The target was a response regulator receiver protein from Pirellulaceae.

Target sequence: MFIDDDPVDQTLYQRMCDRSDEVESTVYFSYADEALEQLTAHPECRPDLIFLDMRIPRMSGLEFLQQIDALGADTTAKMNVIIATTSIHPDDKEAATAFSFVLDFVTKPISNEQLQRIIDELRRA

Starting nanobody, numbered sequentially along the chain: QLQLVESGGGLVQAGGSMRLSCAASRNVYKYATGWHRQAPGKQRELVAKIIRSPTQYADSVKGRFTISRDNTKNTVYLQMNSLKVEDTAVYYCAARRVAEVEDYWGQGTQVTVSS

Structure prediction before any mutation:
């Protein structure tokens, strides 16, 4: 799952994922509140990996993380979030890092090598 | 700075069991942590990897080795059962942030399996 309102980034992610044998499916949201609605309505379809841009309109990246945390430990234990953004304020980075399901941060633009390495690290063999 | 210290290695007879421990200087819950080994004259190879749950085992150790983690002790374990002479190596603990390139390594612990 990718939560990013930039159509250029979404297209780039789609091209990189289409070339990967390790990615079975992808879903894209421009708004975090819509992504949250899908995650809560369809618990059987929850993604293995979420890339979240913190700089998005409407629901903030931090508010999204707080709502995910509110789903409970049994749910979040199966979730992995990577923060992908052009810049992050140090206070926002510290707040996002407090969530156990936020694994790491990447600065955009994300390279194909970096994306494949993250996928490989999280792949269950 | 993350520091990793391995312990629990030594001499064991084939068919025996041993548990390796890797003490981390801080919480490694968000790290990809694992065990690698290097036999004499061979390249270092991945044995087992854990990120919040076990994610990978080398084919040669599946069903015999188990990786686990105790986050309250900042310690990663490798339980080794049904040991073979081919398991003789220096075992290294390693950790890396999922999106980062730099690995942190321990000094290694010798495991020797005698026939």
């Amino acid at each position: 799952m990718f939560i990013d309102d930039d159509p250029v980034d979404q297209t780039l992610y789609q091209r990189m994922c289409d070339r990967s044998d390790e990615v079975e499916s992808t879903v894209y949201f421009s708004y975090a509140d819509e992504a949250l609605e899908q995650l809560t309505a369809h618990p059987e379809c929850r993604p293995d990996l979420i890339f979240l841009d913190m700089r998005i309109p409407r629901m903030s990246g931090l508010e999204f993380l707080q709502q995910i945390d509110a789903l409970g430990a049994d749910t979040t234990a199966k979730m992995n979030v990577i923060i992908a953004t052009t810049s992050i304020h140090p206070d926002d980075k510290e707040a996002a890092t407090a969530f156990s399901f936020v694994l790491d941060f990447v600065t955009k633009p994300i390279s194909n090598e970096q994306l494949q390495r993250i996928i490989d690290e999280l792949r269950r063999a | 700075q993350l520091q990793l210290v391995e312990s629990g290695g030594g001499l064991v007879q084939a068919g025996g069991s041993m548990r390796l421990s890797c003490a981390a200087s801080r919480n490694v819950y968000k790290y990809a942590t694992g065990w690698h080994r290097q036999a004499p004259g061979k390249q270092r190879e991945l044995v087992a990897k854990i990120i919040r749950s076990p994610t990978q085992y080398a084919d040669s150790v599946k069903g015999r080795f188990t990786i686990s983690r105790d986050n309250t002790k900042n310690t990663v374990y490798l339980q080794m059962n049904s040991l073979k002479v081919e398991d003789t190596a220096v075992y290294y603990c390693a950790a890396r942030r999922v999106a980062e390139v730099e690995d942190y390594w321990g000094q290694g612990t010798q495991v020797t399996v005698s026939s």

All structures and changes in binding described here were computed, and none was measured at the bench.

The first variant, R to S at position 97 with V to F at position 98, was predicted to bind far more weakly than the starting design, our initial reference. In CDR3, R97 had formed a salt bridge with target D104 and a hydrogen bond to the L103 backbone, while V98 lay against target L103, I118 and L122. The variant could not be placed reliably, perhaps because of the lost charge, the added bulk or both.

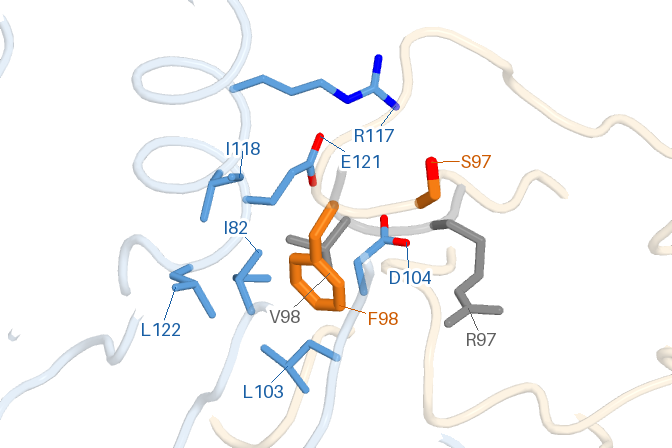
Positions 97 (R to S) and 98 (V to F) near L103, D104, I118 and L122, with old side chains gray, new ones orange and target residues blue. Only one of the repeated predictions is pictured each time, with dashes for its possible hydrogen bonds; the text counts only contacts that most of the models share.

Changing A to K at position 99 was predicted to be very damaging. This CDR3 alanine had nestled against target D104 and I118, its backbone hydrogen bonding to D104. Lysine gave no dependable model despite the acid nearby, which suggested limited room.

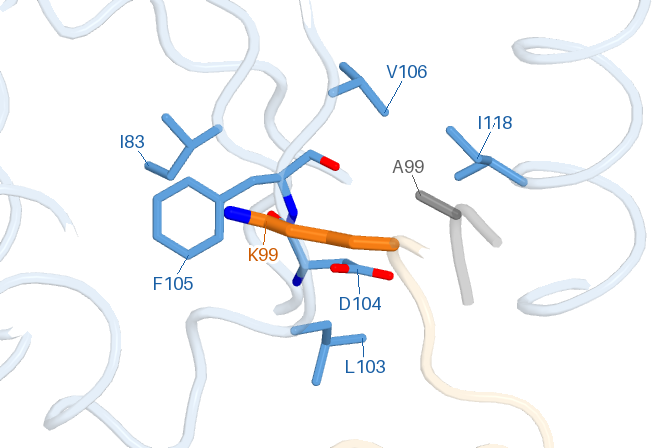
A to K at position 99, overlaid on the reference pose near target D104 and I118.

Pairing I to L at position 51 with A to D at position 99 was predicted to diminish binding sharply. I51 in CDR2 had rested on target E121 and L122. An aspartate at 99 might be repelled by target D104, but the binding mode was uncertain and neither mutation was tested alone.

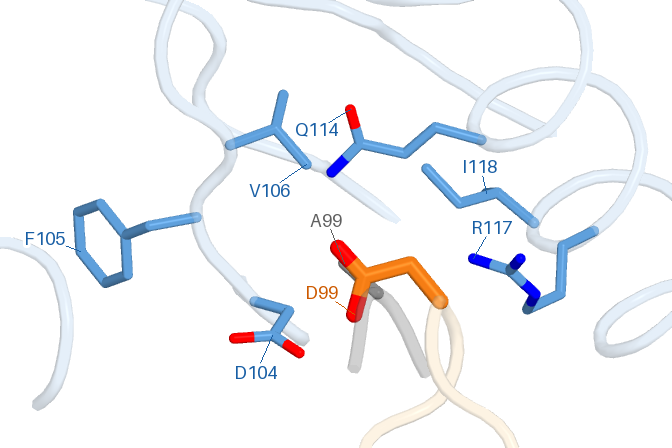
A to D at position 99, overlaid on the reference pose near target D104, R117 and I118.

With T to I at position 55, the nanobody was predicted to bind more weakly. This CDR2 threonine had shared a main-chain hydrogen bond with target A125. Isoleucine could in principle do the same, so the contacts did not explain why the variant lacked a reliable pose.

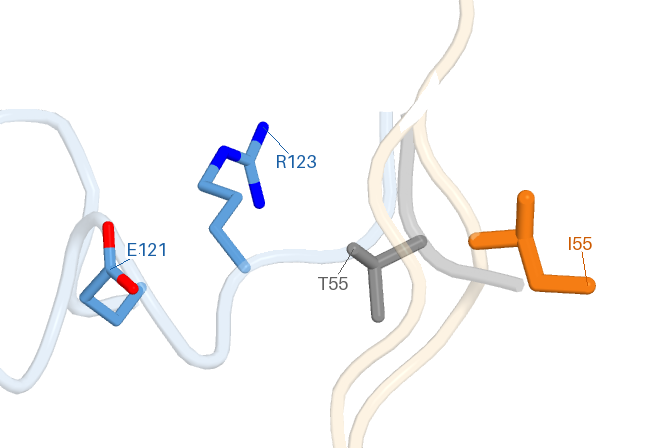
T to I at position 55, overlaid on the reference pose near target E121 and R123.

Mutating K to L at position 30 and R to Y at position 52 was predicted to be severely damaging. K30 in CDR1 had hydrogen bonded to the target backbone at T97, F99 and V102, and R52 in CDR2 had done so at T76 and M79. No convincing complex remained, plausibly because both positively charged donors were gone.

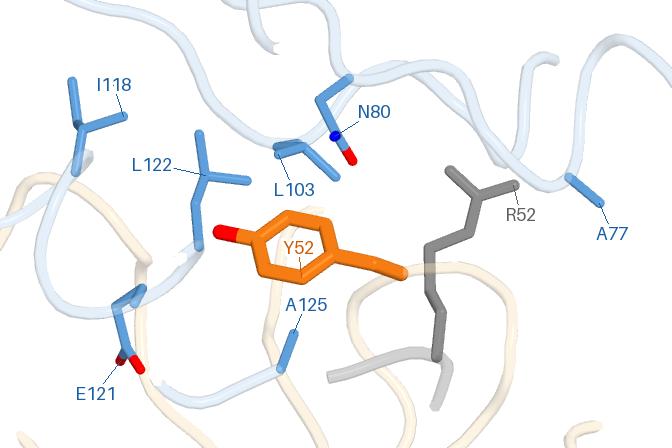
R to Y at position 52, with target A77, N80 and L103.

The mutation A to S at position 32 was predicted to boost binding, and this variant became the reference. The CDR1 alanine had only grazed target E121, whereas serine lay against it and made a hydrogen bond. Binder K49 traded its salt bridge with E121 for simple packing, a cost the small hydroxyl apparently outweighed.

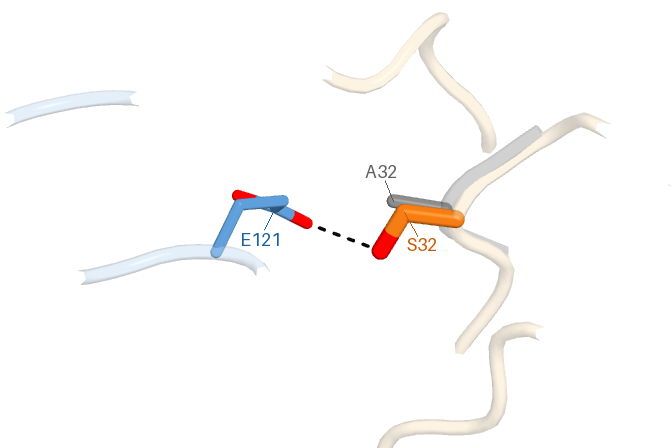
A to S at position 32, beside target E121.

On that background, R to V at position 52 was predicted to diminish binding greatly. Besides bonding to the target backbone, the arginine had stretched along target A77, F101 and L103. Valine offers neither that reach nor side-chain donors, which probably explained the lack of a settled pose.

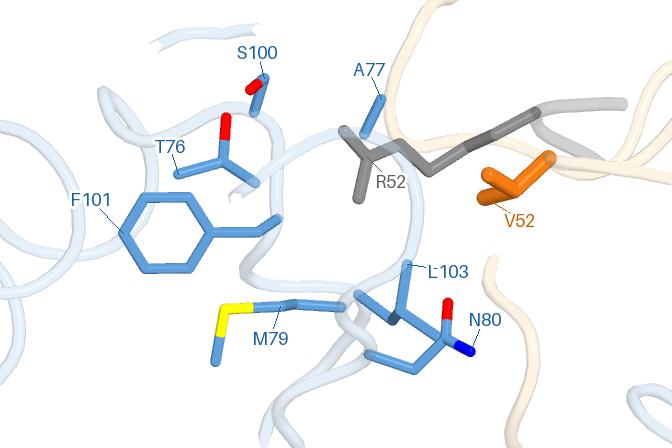
R to V at position 52, with target T76, M79, F101 and L103.

A variant carrying K to Q at position 30 and S to G at position 53 was predicted to bind much more weakly. Glutamine kept lysine's hydrogen bonds but no longer leaned on target V102, and glycine gave up a glancing CDR2 contact with target R124. Either the missing charge or a looser loop could have been responsible.

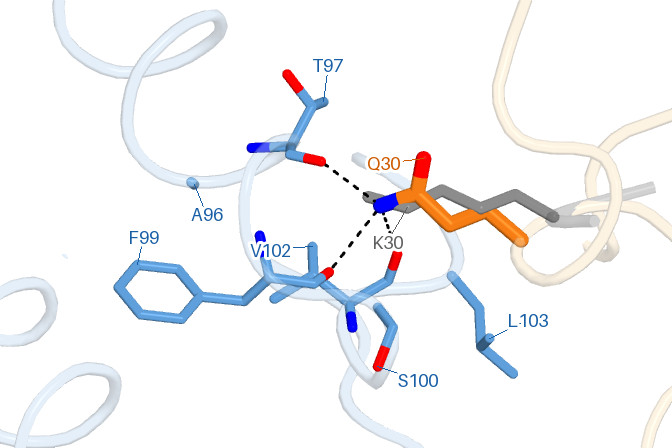
K to Q at position 30, with target T97, F99 and V102.

T to I at position 55, now made alongside binder S32, was predicted to be advantageous and was carried forward. Isoleucine preserved the main-chain bond to target A125 and added packing against L122 and R124, presumably burying more nonpolar surface. The contacts did not reveal why the same mutation had fared differently with alanine at 32.

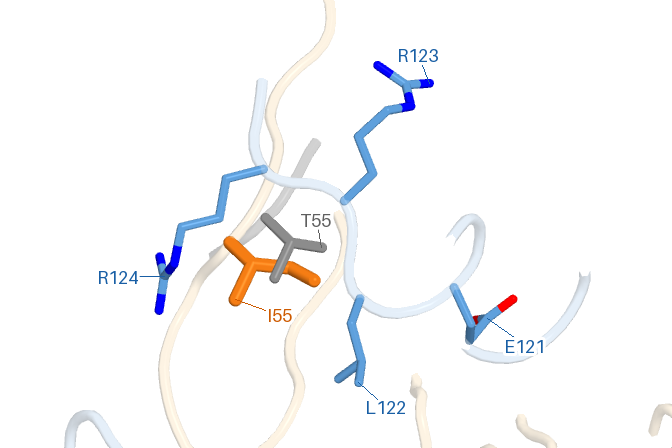
T to I at position 55, with target L122 and R124.

Made alone in this new reference, K to Q at position 30 was predicted to be highly damaging. The hydrogen bonds to target T97, F99 and V102 survived, although binder I51 slipped off target L103 and L122. The likeliest reading was that this cluster of backbone carbonyls prefers a charged ammonium group to a neutral amide.

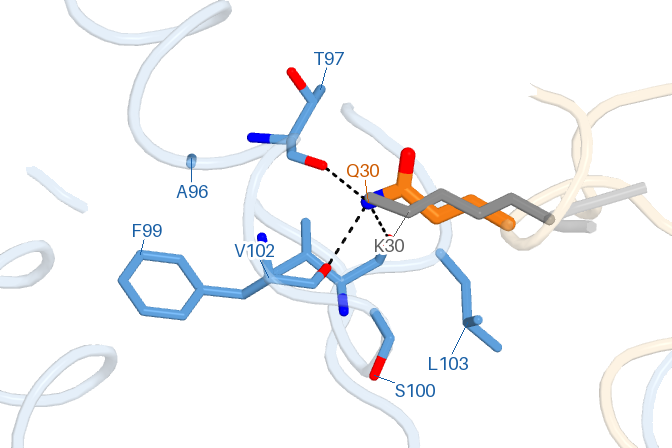
K to Q at position 30, with target T97, F99, S100 and V102.

Combining R to S at position 52 with V to D at position 101 was predicted to diminish binding steeply, and left the placement unresolved. Serine was probably too short to replace arginine's bonds to target T76, M79, N80 and S100. V101 in CDR3 had merely brushed target R117, and its share of the loss could not be separated.

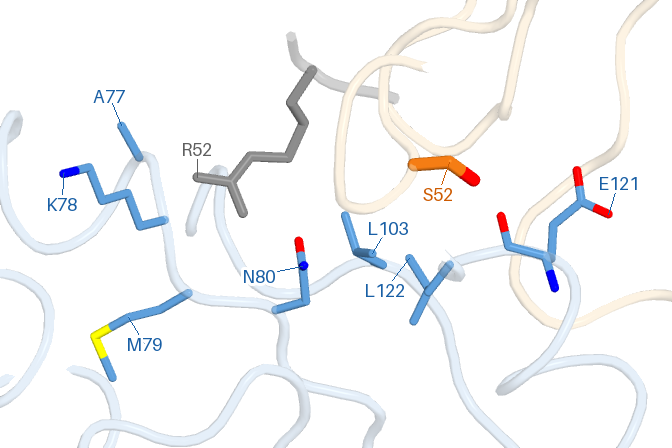
R to S at position 52, overlaid on the reference pose near target A77, M79 and N80.

Much weaker binding was predicted for I to K at position 51. Isoleucine had sat among target L103, E121 and L122, and lysine yielded no trustworthy complex. Burying a charge beside the leucines probably cost more than the glutamate could repay.

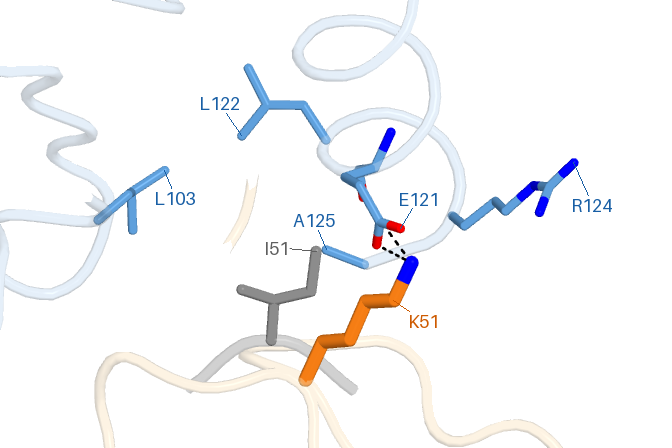
I to K at position 51, with target L103, E121 and L122.

The mutation Y to L at position 29 was predicted to be tolerated, with essentially no change, so the reference stayed. The CDR1 tyrosine had touched target S100, while leucine found no lasting partner. The ring therefore seemed to contribute little.

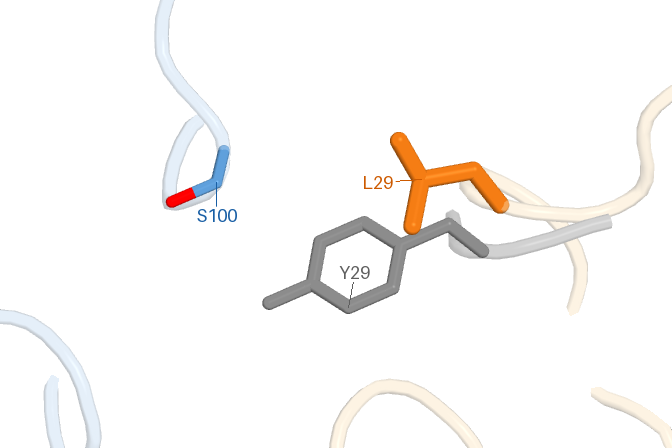
Y to L at position 29, near target S100.

Changing Y to K at position 57 was predicted to be very damaging. This CDR2 tyrosine had hardly met target A125, so direct contacts did not account for the loss of a credible pose. It may have supported the nanobody's own loop.

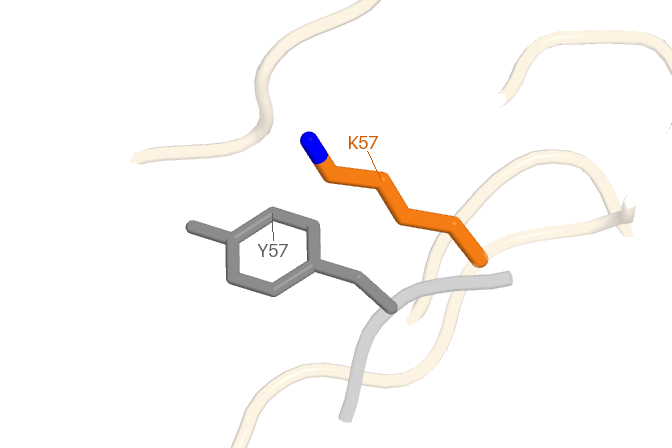
Y to K at position 57, with no target residue close enough to draw.

With A to V at position 99, the design was predicted to bind far more weakly. Valine still lay against target D104 and I118 and also reached I82, but its backbone bond to D104 disappeared, as did the bond from binder K30 to target T97. Even modest extra bulk here seemed to shift the nanobody on its site.

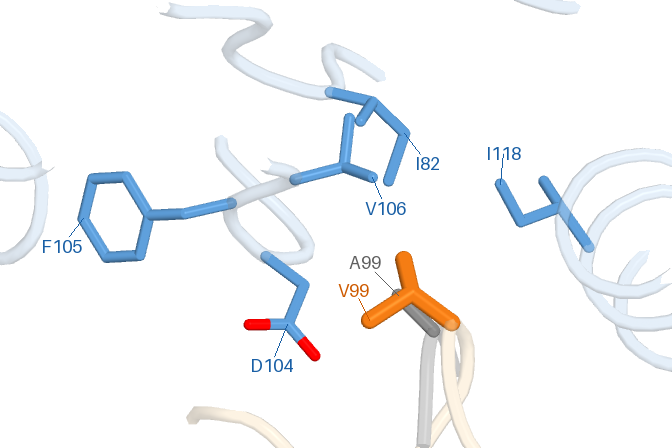
A to V at position 99, with target I82, D104 and I118.

Together, S to V at position 32 and I to Q at position 55 were predicted to diminish binding markedly. Valine stayed against target E121 but could not hydrogen bond to it, and glutamine let go of target L122, R124 and A125. Either loss could have mattered.

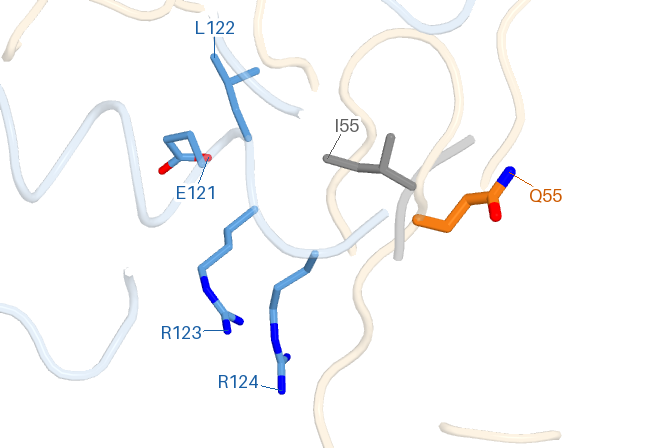
I to Q at position 55, with target L122 and R124.

The variant with Y to N at position 29 and Q to F at position 56 was predicted to bind more tightly and became the reference. Asparagine released target S100, while phenylalanine in CDR2 rested on target A125 as glutamine had. The ring may cover that alanine better, but neither mutation was isolated, so the credit belonged to the pair.

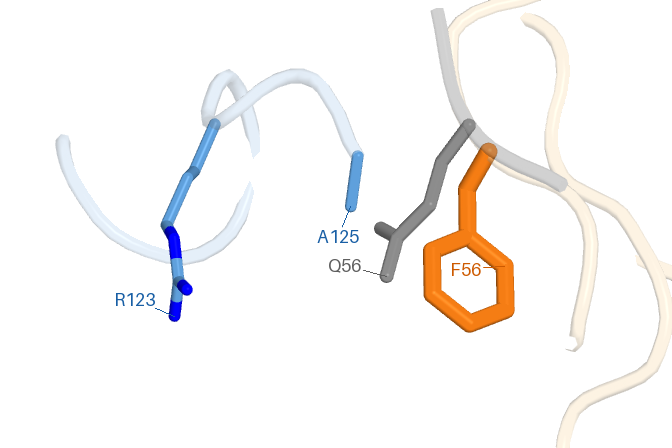
Q to F at position 56, with target R123 and A125.

Introducing R to W at position 52 with S to I at position 53 was predicted to be strongly damaging. Arginine had still been bonded to the target backbone at T76 and M79, with serine only skimming target R124. The bulky, uncharged pair gave no well-defined complex, consistent with a need for arginine's donors.

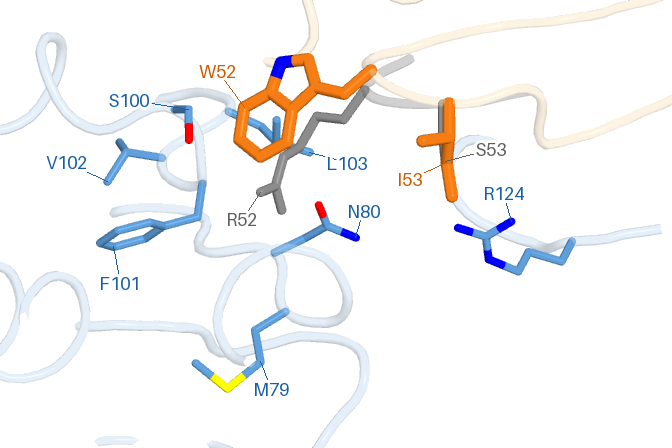
Positions 52 (R to W) and 53 (S to I), overlaid on the reference pose near target M79, F101 and R124.

R to Y at position 52 with R to N at position 97 was predicted to weaken binding drastically. These mutations removed the side chains that had held target T76 and M79 on one side and L103 and D104 on the other. The variant had no clear placement, and both losses probably contributed.

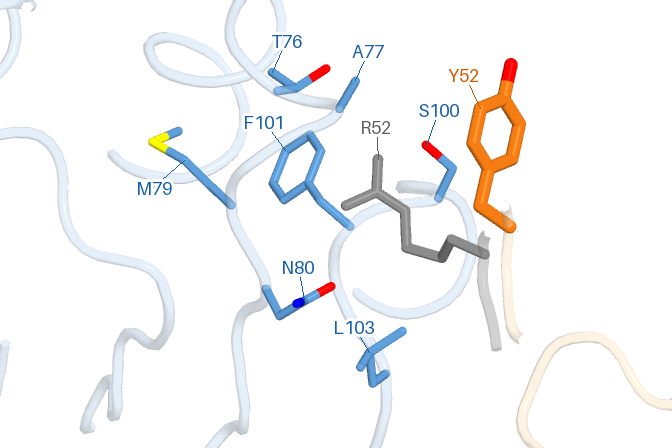
R to Y at position 52, overlaid on the reference pose near target T76, M79 and F101.

The best design overall carried Y to N at position 29, A to S at 32, T to I at 55 and Q to F at 56. It was predicted to bind far more tightly than the start, with moderate confidence in the modelled interface.

Final sequence: QLQLVESGGGLVQAGGSMRLSCAASRNVNKYSTGWHRQAPGKQRELVAKIIRSPIFYADSVKGRFTISRDNTKNTVYLQMNSLKVEDTAVYYCAARRVAEVEDYWGQGTQVTVSS

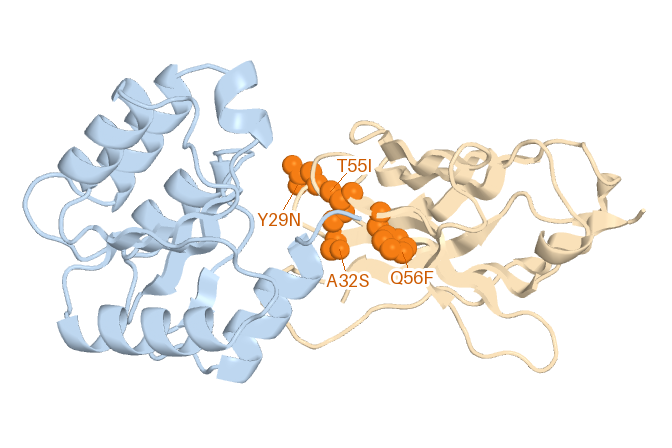
The final complex, with the target pale blue, the binder pale orange and side chains that differ from the start as orange spheres.

Against this target, the predictions favored positive side chains on the binder: lysine at 30 and arginine at 52 for exposed backbone carbonyls, and probably arginine at 97 for target D104. Target E121 was served by a small hydrogen-bonding serine at 32, alongside binder K49 and R96, which were never varied. Aliphatic residues at 51 and 98 covered the patch formed by target L103, I118 and L122, with little room beyond alanine at 99. The target's C-terminal end suited isoleucine at 55, once S32 was present, and possibly phenylalanine at 56, while position 29 was permissive. The predictions argued against neutralizing 30 or 52, enlarging 99, or putting lysine at 51 or 57.